Designing a minibinder against bacterial agmatinase

How can a small helical protein grip a surface that offers so little to hold? This site on bacterial agmatinase, mainly a helix and a neighbouring loop, is rich in alanine and glycine, with charged side chains scattered around them. A binder must cover the nonpolar parts while compensating any polar groups it takes out of water.

Target sequence: MSGSGRPRRFLDLPECALADSGVVILPLPFEKTVSYGRGAATGPRAILEGSTQIELFDEETGVDFDKELRVHTAAEVAAGGLDTEEYLAAVSARVRELRGKFVLALGGEHTVTYGAVRGLDVPPQDLTIVQIDAHADLIDELDGRRWSHGTVMRRLWEEGCRLVQIGVRSLSREEFDLAKRGDRIRTFFAHDLDREWEEALRAIRGLHGPVYLTIDVDGLDPSIIPSTGTPQPDGLSWKQATAVMRAVALAPAARLVGADIVEYVASPDPPGSDLAAAKIATRLLAYRARASRGTRHSNL

Starting binder, 76 residues: GADEVDELVAELSDEEAIEAMEEIKENLRALFYGEITDEQFRKFVEEVMKKYGLEDYDEFFIFDDELDKKYLKIMQ

Here is the predicted structure of the unmutated complex.
Amino acid sequence: MSGSGRPRRFLDLPECALADSGVVILPLPFEKTVSYGRGAATGPRAILEGSTQIELFDEETGVDFDKELRVHTAAEVAAGGLDTEEYLAAVSARVRELRGKFVLALGGEHTVTYGAVRGLDVPPQDLTIVQIDAHADLIDELDGRRWSHGTVMRRLWEEGCRLVQIGVRSLSREEFDLAKRGDRIRTFFAHDLDREWEEALRAIRGLHGPVYLTIDVDGLDPSIIPSTGTPQPDGLSWKQATAVMRAVALAPAARLVGADIVEYVASPDPPGSDLAAAKIATRLLAYRARASRGTRHSNL
Amino acid sequence: GADEVDELVAELSDEEAIEAMEEIKENLRALFYGEITDEQFRKFVEEVMKKYGLEDYDEFFIFDDELDKKYLKIMQ
């Protein structure tokens, strides 16, 4: 019915003014290197459209989204006329205006995570980034660019962030060597994950201070979300992905300060991936909502 | 609200749209490279909003979709 350029409201929720909200969905339809209309720029709208098919009641957590959350769906940050550095500045400025709110950004290329993190009211050296991803994104420079989908974690790490990476199964030798040095980077490679699963969860549950969660959908197995630019076999199961989200949201000494879902590509036929990607968003927000009431439930 | 912003931007000439977008891009680049502070950038955006009669809107908008569309059409 709607043919306008405006995105649907998340979960088709009644309009919630920004001033009244505690949660902001921020669409970031940025892509630089993929083909038009079929790349990551299609992801935010597809996730918002798919979300309208998800129940307002979350059966795992007992959360009623329309009663317990104040969600504002923001206008997208338009990307067409901006180059990468300009767009990242626009993203950081927008996120900074939203301080005090929980921002869930919808990408776009993983590149947008740099802008979203830089906009936080958190010094990078205090921040831990938990990354669900098939890729490490620790390349120093890609095609002459310091800011790209393949370099984003390298830039954030250089600024002081700590990284916990889950599901990595595609990276260069140089990235592997950097990750293995263990200097503020802990990588749980996919091929070791069965053996290291409990250690990965323990590492996340033991985090202190501010945490940012970035979910590259290609971190999940292609059987769940095939609709992404660079799918890799042996990805996370749905239960593994949601367990990581739950562990991040509920870590007792940590504070989830922001999140994003990136690298999703609209799935026009069949639409099942759109709904799966949207379900990542609803699960995360449900777990976060439970964490906000954790003191009432901590004795159970 | 947002419809009013779109209507105002739609009334810009091609030359006005280019000038607005290029000024915004210059300040975004300066912000990214640390040549201006976050506060200076916020002040710049406030001045742009005032220039176009938009200072009463609650949601701070750096780019209007209509401005972006006009710019891209001109530059193609």

All structures and outcomes here come from computed models of the complex, and none is measured. Each trial mutates the current lead, which at first is the starting binder.

Trial 1. Would the F61Y variant be expected to bind the target better or worse than the current lead?

Result: Neither; it is predicted to bind about the same. F61, in the binder's fourth helix, only grazes target E76, and the tyrosine makes no lasting contact. Its added hydroxyl appears to have no partner in this pose, and the mutation is not kept.

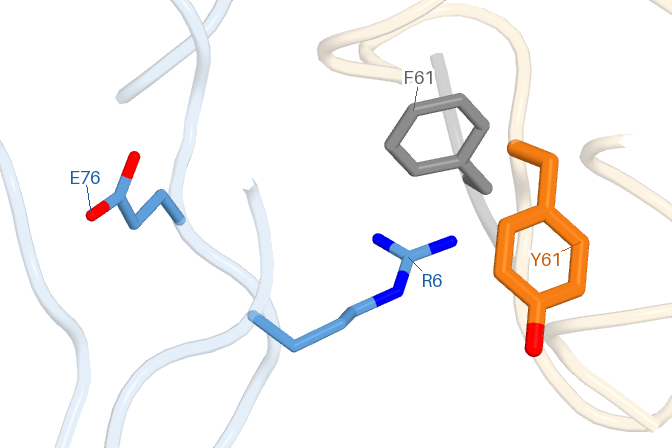
F61Y near target R6 and E76, with the old side chain in gray, the new one in orange and target residues in blue. Throughout, dashed lines are the polar contacts of just the one model drawn; only those that persist from model to model count as bonds in the text.

Trial 2. Does D38P+D68Q turn this into a better or a worse binder?

Result: A better binder, by prediction. In the binder's third helix, P38 still rests against target R96 but lacks the aspartate's salt bridge. In the fourth, D68 hydrogen-bonds to the backbone of target G81, whereas Q68 bonds to the backbone of target A78, G80 and G81 and also touches L82. Elsewhere, binder F63 gains contact with target V77, and binder R29 loses its salt bridge to target E86.

A longer, neutral side chain that both donates and accepts hydrogen bonds plausibly suits this loop, although the gain cannot be assigned to either mutation alone. Both are carried forward.

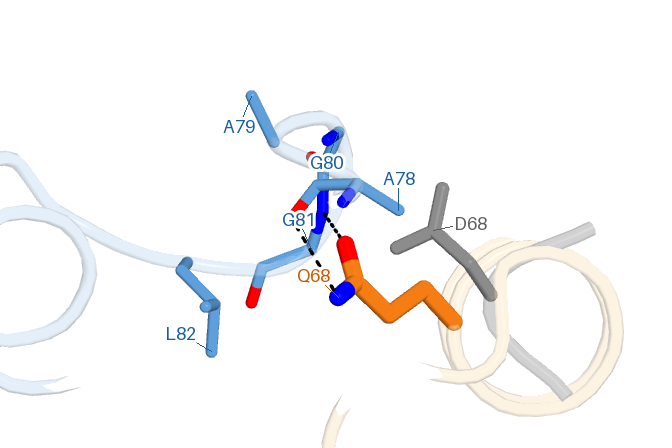
D68Q beside the target loop from A78 to L82.

Trial 3. Is the Q68L variant predicted to bind less well than the current lead?

Result: Yes, less well. Leucine lies against target A78, G80 and L82, but its side chain cannot make glutamine's hydrogen bonds. This suggests that covering the loop is worth less than pairing with its backbone. The binder keeps Q68.

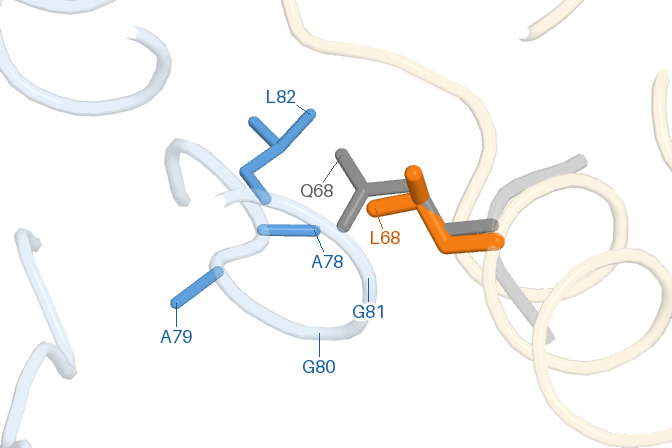
Q68L beside target A78, A79, G80, G81 and L82.

Trial 4. Does F63E make the binder stickier in the model?

Result: No, it is modelled as less sticky. F63, in the binder's fourth helix, sits against target V77, A90 and R94. With glutamate the pose shifts, and E63 forms a salt bridge with target R45 and a backbone-to-backbone hydrogen bond with target E76, whose negative charge lies close to its own.

Binder R29 and R42 gain salt bridges to target D83 and E97 respectively, while binder F60 and D65 lose contact with target E97 and A78. The new ion pairs apparently cannot offset the lost packing and the charge repulsion, so F63 stays.

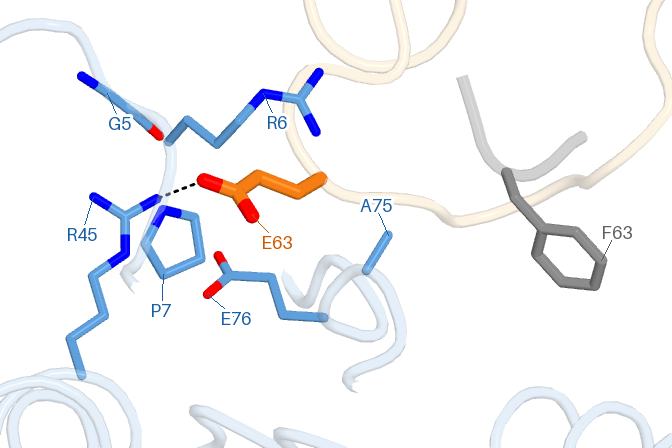
F63E, with the old binder laid onto the new pose, near target R6, R45, A75 and E76.

Trial 5. Is it fair to say that the D64F variant outperforms the current lead in predicted binding?

Result: Yes, it outperforms the lead. D64, in the binder's fourth helix, only brushes target A78, whereas phenylalanine settles against target L82. The pose shifts, so that binder M21 meets target G81 and binder R29 forms salt bridges with target D83 and E86. In exchange, binder F60 leaves target E97, and binder F63 leaves target V77 and A90.

Covering a leucine with an aromatic ring is a likely source of the gain, though the rearrangement may contribute too. D64F joins the current lead.

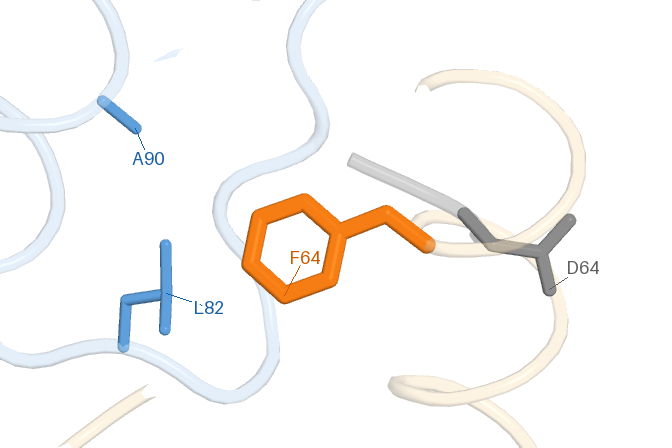
D64F with target L82 and A90.

Trial 6. Would the I62V variant be expected to bind better or worse?

Result: Neither; the prediction is about the same. I62, in the binder's fourth helix, skims target R6 and A75, and the shorter valine has no persistent contact. Such a light touch seems to contribute little. The lead retains I62.

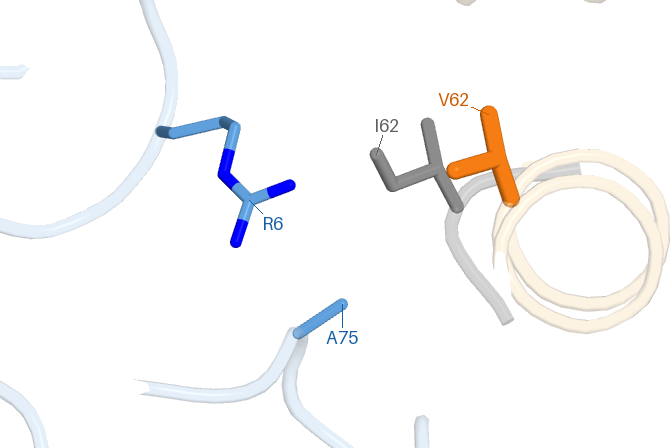
I62V near target R6 and A75.

Trial 7. Does A2Q+I62W give a better or a worse binder?

Result: Neither; predicted binding stays comparable. Q2, in the binder's first helix, leans on target R6, and binder W62 leans on target A75, where the old residues hardly reach. Binder D58 also gains contact with target A75. More contact with these loop residues evidently need not improve the design, and neither mutation is kept.

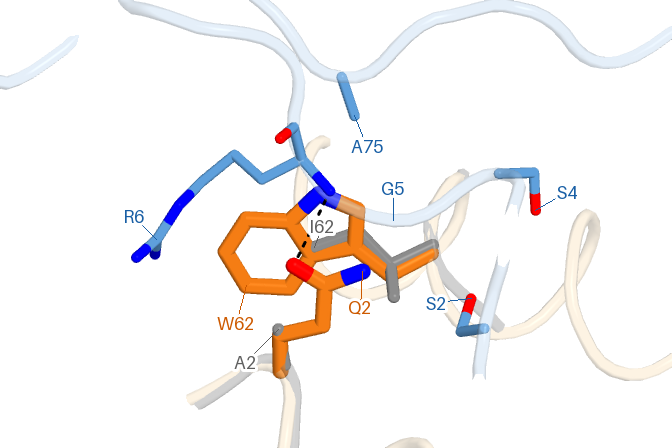
A2Q+I62W with target S2, S4, G5, R6 and A75.

Trial 8. Is the R42P variant predicted to bind less well than the current lead?

Result: No, about as well. R42, in the binder's third helix, touches target E97, and proline gives up that contact, which therefore looks dispensable. Proline can also disturb a helix, but no net penalty shows here. The lead is unchanged.

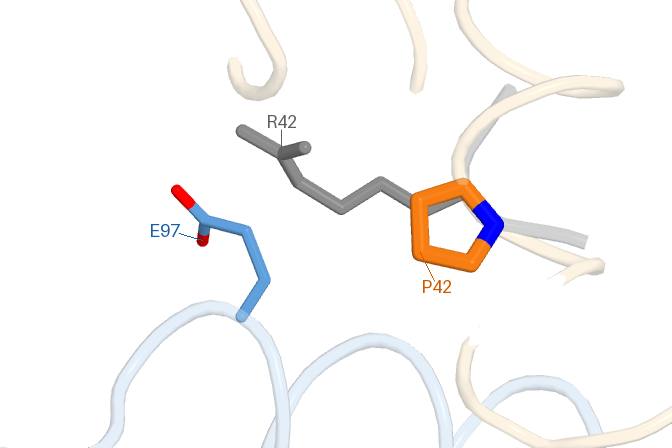
R42P near target E97.

Trial 9. Does D58W make the modelled binder stickier?

Result: No, it is computed to be about equally sticky. D58, in the binder's fourth helix, has a hydrogen bond to target H72 and a salt bridge to target R94, while tryptophan finds no stable contact. The close approach of binder D65 to target E76, both negative, also disappears. That relief might balance the lost bonds, but the contacts do not settle the matter. D58 stays.

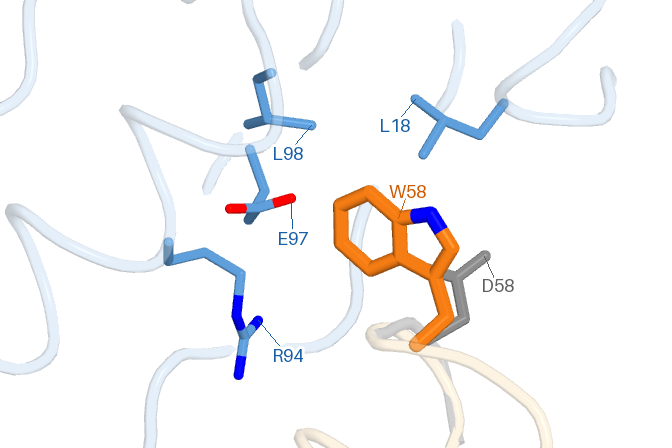
D58W, with the old binder laid onto the new pose, near target L18, R94, E97 and L98.

Trial 10. Is it fair to say that R29L+F32D outperforms the current lead?

Result: No, it is predicted to underperform by a wide margin. In the lead's second helix, R29 forms salt bridges with target D83 and E86, and F32 nestles among target E85, L88, A89, Y114 and W147. The variant cannot be placed reliably on the target, so its contacts are unknown.

Putting a carboxylate where a ring meets a largely nonpolar patch is probably costly, but the salt bridges go at the same time, and the effects cannot be separated. Both mutations are dropped.

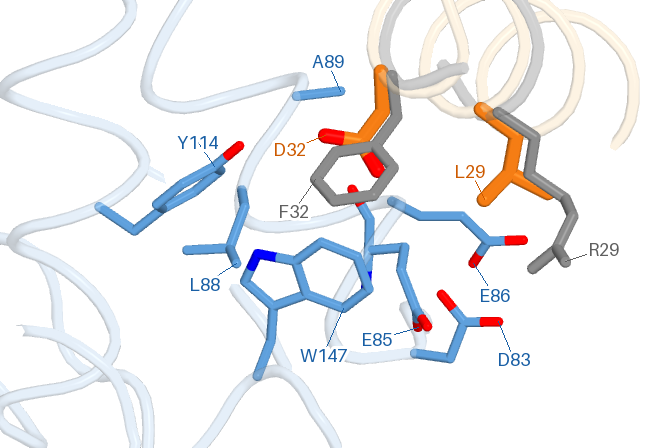
R29L+F32D, laid onto the earlier design's pose, with target D83, E85, E86, L88, A89, Y114 and W147.

Trial 11. Would F61Y, made on the present lead, be expected to bind better or worse?

Result: Better, according to the prediction. Binder F61 now lies against target V77 and R94. Tyrosine preserves those contacts and adds a hydrogen bond to target E97.

The same mutation is neutral in trial 1, where the ring scarcely meets the target. The intervening changes seem to have brought it within reach of a partner for the hydroxyl, so a mutation's value can depend on the pose around it. F61Y is carried forward.

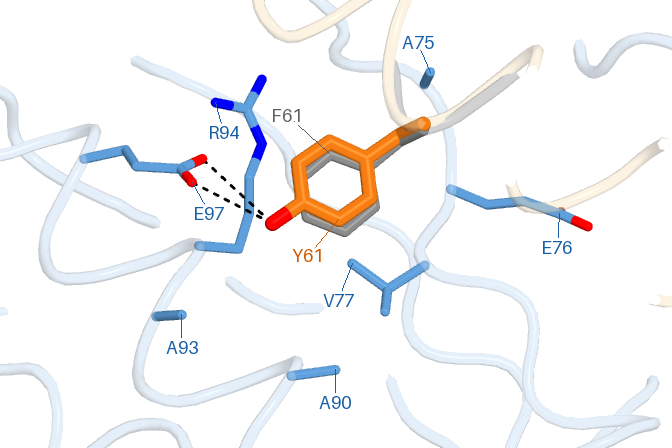
F61Y among target residues including V77, R94 and E97.

Trial 12. Does K69E turn the lead into a better or a worse binder?

Result: Neither; it stays comparable in the model. Position 69, in the binder's fourth helix, has no sustained target contact as lysine or as glutamate, which probably explains why reversing its charge matters so little. K69 remains.

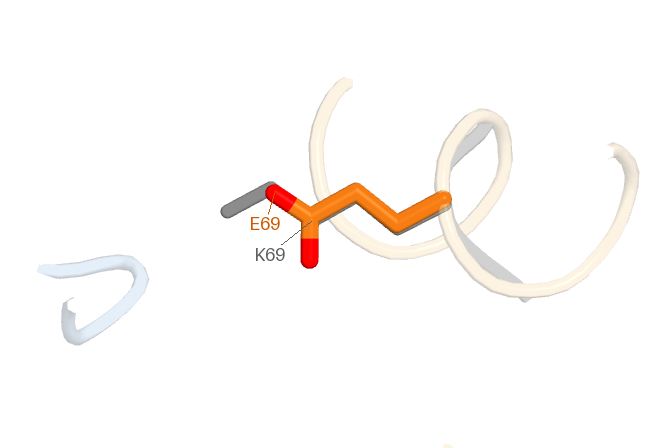
K69E, with no target residue close enough to be drawn.

Trial 13. Is the D3E+K69E variant predicted to bind less well than the current lead?

Result: No, about as well. D3E lengthens an acidic side chain in the binder's first helix, and K69E repeats the charge reversal. Neither position engages the target before or after, consistent with the even outcome. Neither mutation is kept.

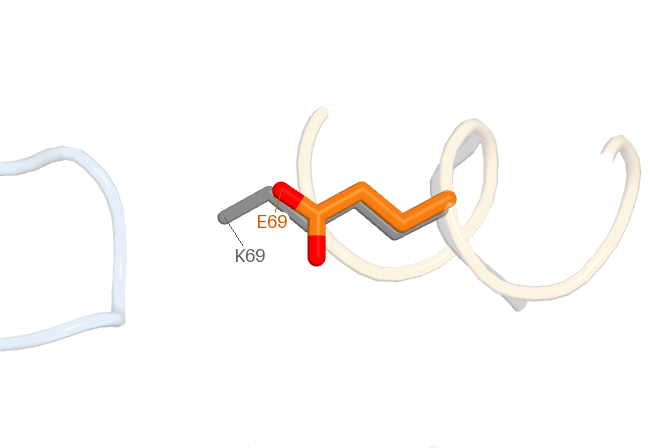
K69E from the D3E+K69E variant, with no target residue near enough to show.

Trial 14. Does L28F make the binder stickier in the model?

Result: No, it is predicted to be far less sticky. L28, in the binder's second helix, fits against target L82, E86, A89 and A90. Phenylalanine keeps the helix contacts but loses target L82. Binder Q68 also loses touch with that leucine, and binder Y61 loses its hydrogen bond to target E97. The ring is probably too bulky for this spot and disturbs the fit further along the interface. L28 stays.

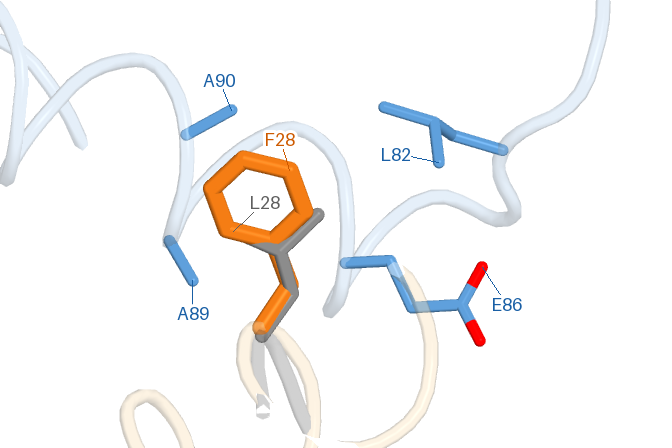
L28F with target L82, E86, A89 and A90.

Which design ranks highest overall? It is the lead from trial 11, carrying D38P+F61Y+D64F+D68Q. It is predicted to bind far better than the starting design, and its interface is modelled with confidence.

Final sequence: GADEVDELVAELSDEEAIEAMEEIKENLRALFYGEITPEQFRKFVEEVMKKYGLEDYDEFYIFFDELQKKYLKIMQ

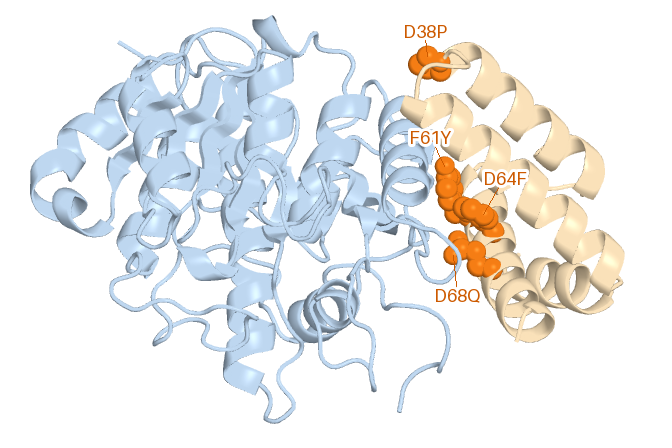
The whole final complex, with the target in pale blue, the binder in pale orange and the side chains that differ from the start as orange spheres.

What does this target want from a binder? Along the target helix, the predictions favor closely fitted nonpolar side chains: leucine at binder position 28, and phenylalanine at 32 reaching target Y114 and W147, although F32 is tested only together with R29. Binder K25 and R29 lie against the acidic target E86. At the target loop, the predictions favor glutamine at binder position 68 to pair with the backbone, and phenylalanine at 64 to cover target L82. Tyrosine is favored at binder position 61 once the pose lets it reach target E97.

The predictions disfavor a bulky ring at binder position 28, leucine in place of the amide at 68, glutamate at 63 where its ring meets the target, and the joint loss of R29 and F32. The changes tried at binder positions 2, 3, 42, 58, 62 and 69 leave predicted binding much the same.